The starting design is a nanobody that sits against a helix of its target, an SRPBCC family protein from Pseudomonadota, with CDR3 reaching into the neighbouring loops. Nothing here has been tested at the bench: all structures and effects on binding are computed.

Target: MALFETAARFDAPAPLVWSYVSWDGMPKLVEGGFFTSADFPAGPEIRPGALRRLSTPDGSFTERLEDYRAADFTYRYRMVDTGPFPLTDYEGIVAVTPAGSGCCLKFGHSATLIGLSAAEWETGWLAIEASVFDFIRRQTGG

Starting design: DVQLQESGGGLVQAGGSLRLSCAASGSFSRFFMVGWWRQAPGKEREFVARIFTPDSIELADSVKGRFTISIDSAENTLALQMNRLKPEDTAVYYCFAASFLIYWGQGTQVTVSS

Residues are numbered sequentially along each chain, not by an antibody scheme. The binder's F32, M33, W37, F52, F96, I102 and W104 line the target helix from A119 to S131. Binder F100 nestles among the target's F34, F35, T56, F61, F85 and I128. Beside it, binder L101 rests on target D58, P84 and F85, while binder S99 and Y103 hydrogen-bond to that same aspartate. Each variant is compared with the baseline, the best design up to that point.

The first substitution is P54S, in CDR2, and its predicted effect is positive. The proline has no steady partner, whereas the serine lies against target D134, and binder T53 gains a hydrogen bond to target S131. Removing proline's backbone constraint may let the loop settle onto the helix. S54 enters the baseline.

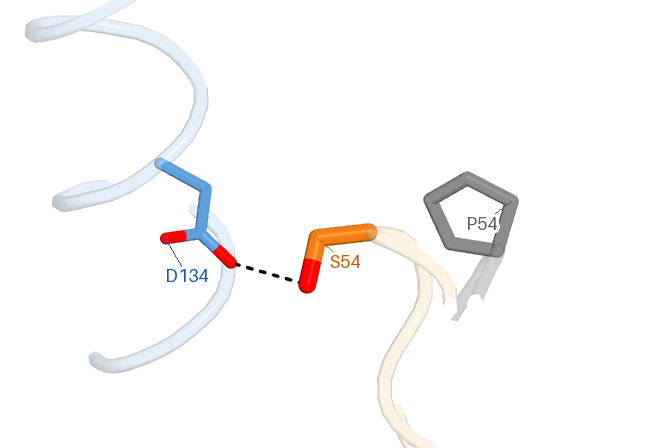
P54S near target D134, with the old binder laid onto the new pose; the old side chain is gray, the new one orange and the target residue blue. Throughout, dashed lines are the polar contacts of just the one model drawn; the discussion ignores those that don't recur across predictions.

Together, M33T, S99K and I102Y are predicted to destabilize the complex severely. In the baseline, M33 covers target L126 and A127, S99 bonds to target D58, and I102 meets target E120, T123 and G124. The variant cannot be placed reliably, so the cost of shortening one side chain cannot be separated from that of enlarging two.

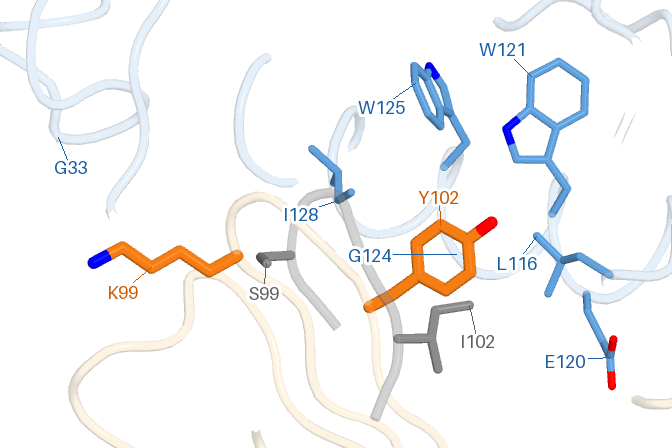
I102Y and S99K, with target residues including E120, W121, G124 and W125.

S99E alone, in CDR3, has a strongly negative predicted effect. No trustworthy pose emerges, but replacing a hydroxyl that bonds to target D58 with a carboxylate plausibly brings two negative charges too close.

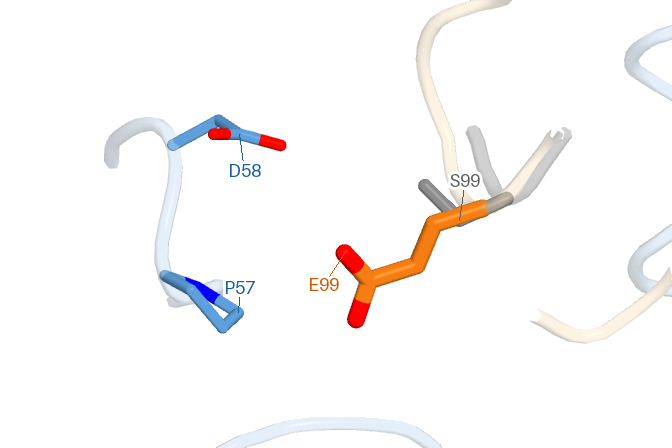
S99E beside target P57 and D58.

A variant combining F32Y, F52L and the reversion S54P is predicted to bind much more weakly. The baseline's F32 lies on target F34, A127, I128 and S131, and its F52 on target L126 and A130. The new contacts are uncertain. Giving up the serine at target D134 probably contributes, though either aromatic substitution could too.

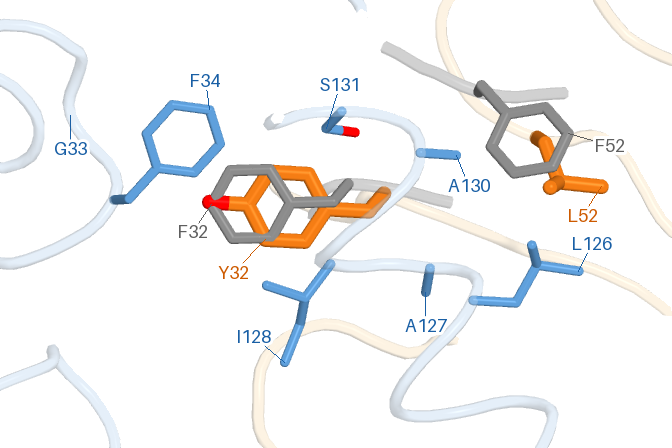
F32Y and F52L, with target residues including F34, L126, A127 and A130.

Pairing S54G with L101F gives a negative predicted effect. Glycine removes the side chain that meets target D134, and phenylalanine puts a larger, rigid ring where leucine fits against target D58 and F85. Without a dependable pose, a looser CDR2 and a crowded CDR3 both remain possible causes.

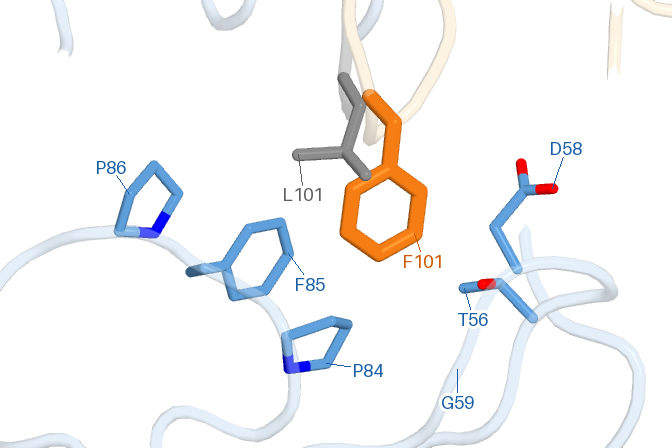
L101F, with target residues including D58, P84, F85 and P86.

S99Q is predicted to destabilize the complex. Serine's hydrogen bond to target D58 disappears, and the longer glutamine only grazes that loop and the helix. Binder M33 picks up target T123, apparently without making up the difference.

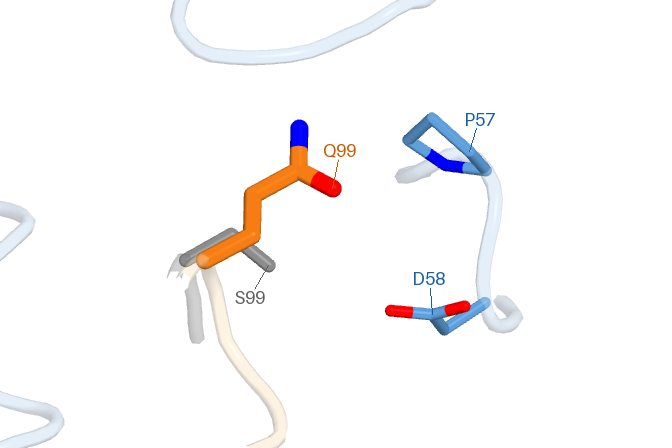
S99Q next to target P57 and D58.

With F32N, T53S and I102V, the nanobody is predicted to bind more tightly. All three side chains shrink: N32 in CDR1 keeps only target A127, S53 preserves the hydrogen bond to target S131, and V102 holds target E120 and T123 but releases G124. Meanwhile binder M33 reaches target T123, and binder F100 trades target F35 for W125 and gains a backbone hydrogen bond to target D58. Less bulk may let CDR3 seat better, although no single substitution can be credited. All three join S54 in the baseline.

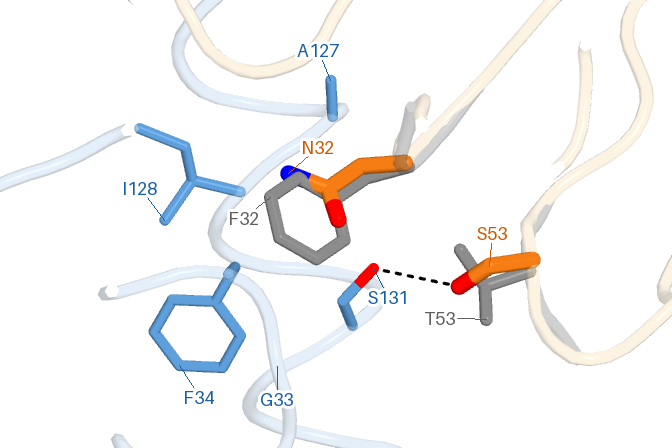
F32N and T53S, with target G33, F34, A127, I128 and S131.

The predicted effect of F96S with F100R is strongly negative. In the baseline, F96 leans on target T123, and F100 sits among target F85, G124, W125 and I128. The variant's placement is unresolved, but two rings are gone, and burying arginine's charge in such a nonpolar pocket would likely be costly.

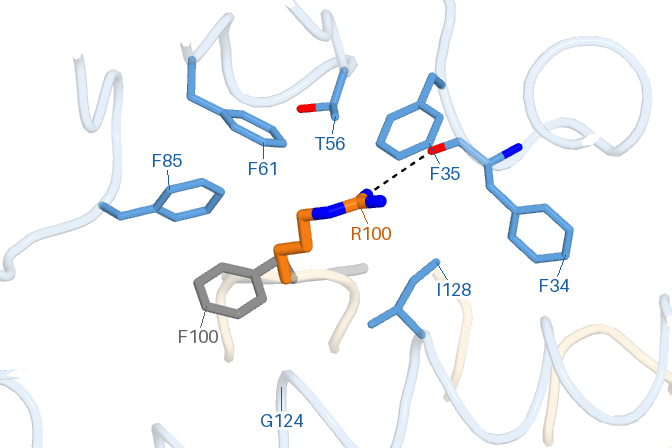
F100R, with target residues including F34, F35, F61, F85 and I128.

N32Y and F52M yield a variant predicted to bind more weakly. Y32 recovers the contacts of the original phenylalanine and adds a hydrogen bond to the backbone of target G33, while M52 only brushes target L126 and A130. The binder also loses M33's contact with target T123, S54's with target D134 and F100's backbone bond to target D58. One residue can thus gain contacts while the interface as a whole suffers.

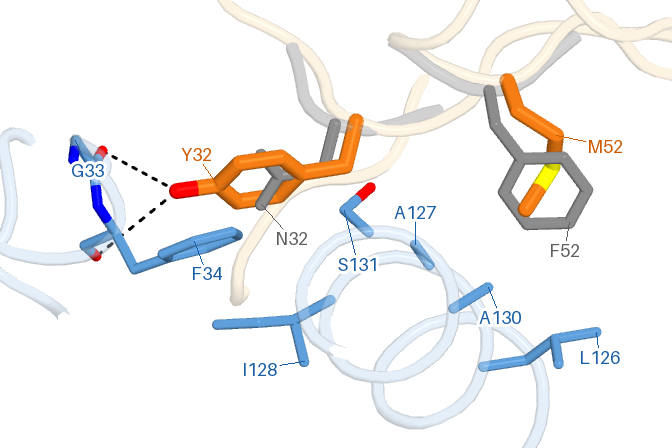
N32Y and F52M, with target residues including G33, F34, L126 and A130.

On its own, N32W is predicted to destabilize the complex greatly. The small asparagine rests on target A127, and an indole may simply be too large there, though no reliable pose is available to confirm it.

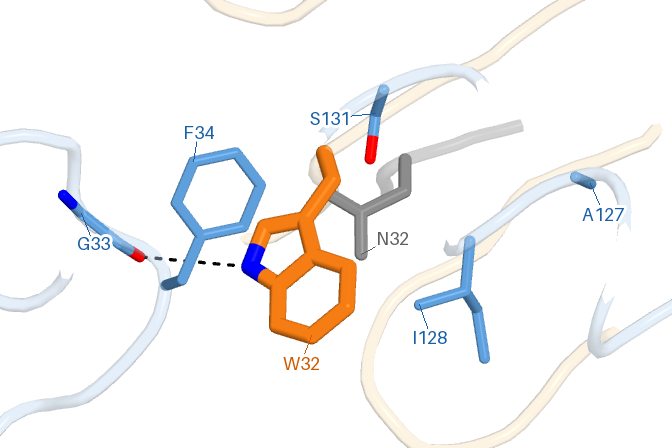
N32W, with target G33, F34, A127, I128 and S131.

For M33S, A98L and L101I together, the predicted effect is again strongly negative. Baseline M33 spans target T123, L126 and A127, and A98 scarcely reaches the helix. Binder L101 lies on target D58, P84 and F85, with its backbone bonded to the aspartate. The new arrangement is unclear, so lost nonpolar surface, added bulk and altered branching are all candidates.

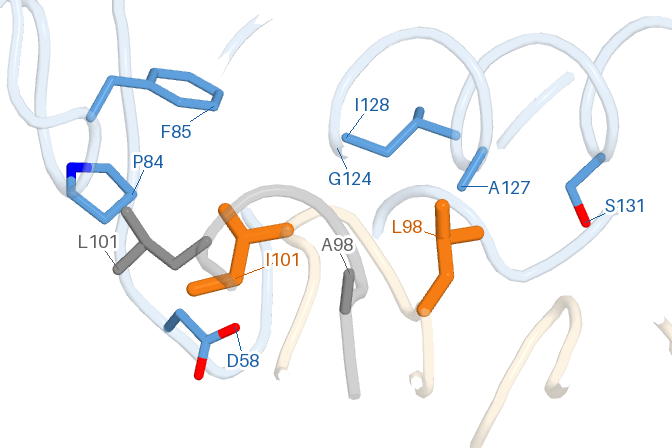
L101I and A98L, with target residues including D58, P84, F85 and A127.

The variant carrying F52Y and S99N is predicted to bind much more tightly. Y52 keeps a ring on target L126 and A130, whereas N99 gives up serine's hydrogen bond and only skims target D58 and its surroundings. Binder M33 also slips off target T123. These contacts do not explain the gain. They do suggest that the serine's bond is dispensable here, so its loss may not be the whole story of S99Q. Both substitutions are carried forward.

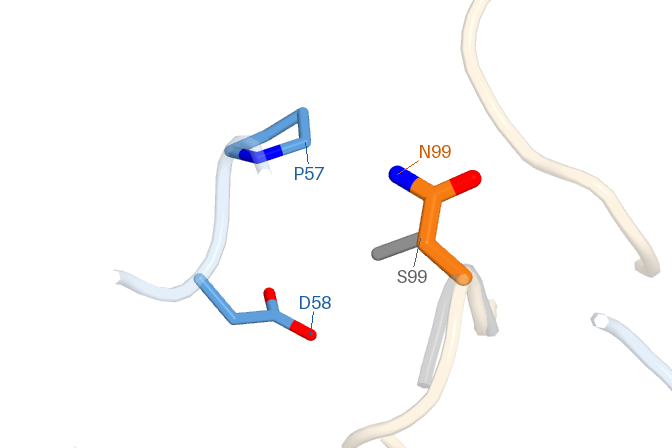
S99N beside target P57 and D58.

Making the reversion Y52F along with F96Y is predicted to destabilize the complex sharply. Both rings keep their partners, target L126 and A130 for one and target T123 for the other, but binder N32 loses a hydrogen bond that it makes to target S131 in the baseline. The hydroxyl may be valuable at 52, unwelcome at 96, or both.

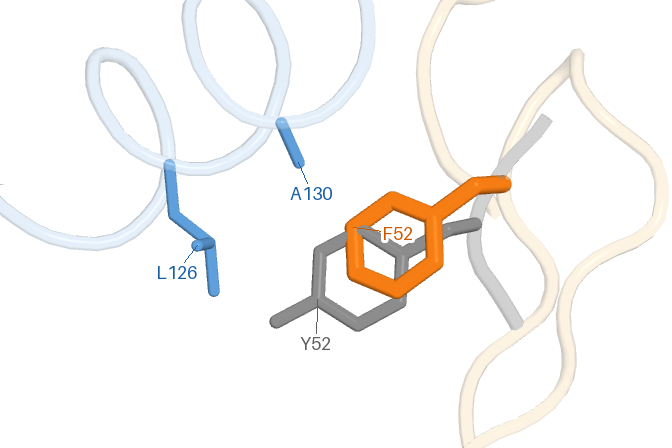
Y52F against target L126 and A130.

S54Y with F100Y is predicted to bind far more weakly. Binder position 54 shifts from target D134 to R138, and Y100 gains target F35, T56 and F61 while leaving G124. Binder R30 forms a salt bridge with target D58, and binder S53 bonds to target D134, but L101's backbone bond to target D58 is lost. That loss, or a hydroxyl in a largely nonpolar pocket, may outweigh the additions.

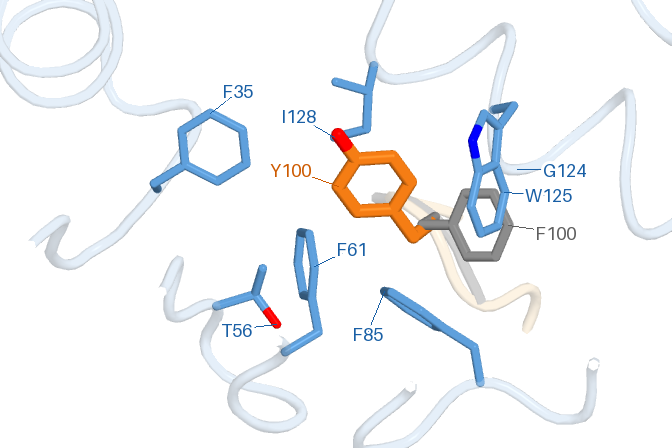
F100Y, with target residues including F35, T56, F61, F85 and W125.

R50I, in CDR2, has a strongly negative predicted effect. The arginine makes only glancing contact with target L126, and the variant has no credible pose, so the contacts offer no explanation. R50 might instead support the binder's own loops.

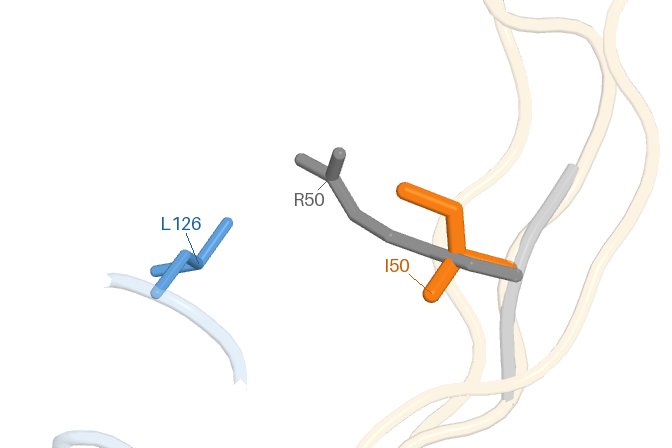
R50I near target L126, with the variant laid onto the earlier design's pose.

The best design overall carries F32N, F52Y, T53S, P54S, S99N and I102V. It is predicted to bind much more tightly than the start, with a confidently modelled interface.

Final design: DVQLQESGGGLVQAGGSLRLSCAASGSFSRFNMVGWWRQAPGKEREFVARIYSSDSIELADSVKGRFTISIDSAENTLALQMNRLKPEDTAVYYCFAANFLVYWGQGTQVTVSS

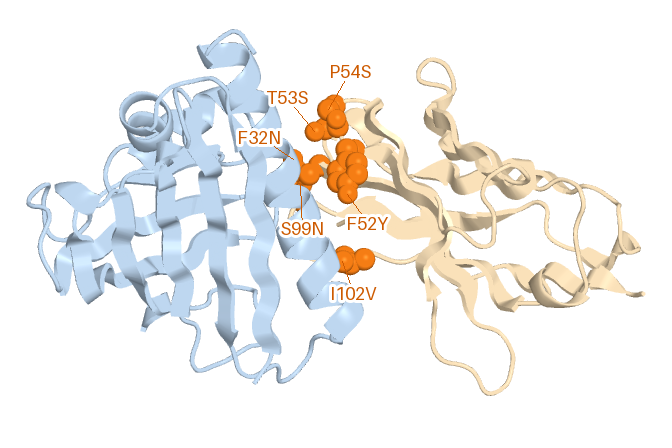
The whole final complex, with the target pale blue, the binder pale orange and the side chains that differ from the start as orange spheres.

Against this target, the predictions favor nonpolar packing edged with hydrogen bonds to acidic residues. In CDR3, that means phenylalanine at 100 against target F85, W125 and I128, leucine at 101 on target F85, and bonds from the L101 backbone and Y103 to target D58. The binder's M33, W37, F96 and V102 cover the helix, and W104 bonds to target E120. An aromatic ring at 52 suits target L126 and A130, and serine at 54 suits target D134. Tyrosine at 52 with asparagine at 99 is favored as a pair, and the compact N32, S53 and V102 as a set.

The predictions argue against tryptophan at binder position 32, glutamate or glutamine at 99, and isoleucine in place of R50. Arginine or tyrosine at 100 and replacements at 33, 96 and 101 also look unfavorable, although they appear only alongside other substitutions. Extra bulk and extra contacts are, by themselves, poor guides to tighter predicted binding.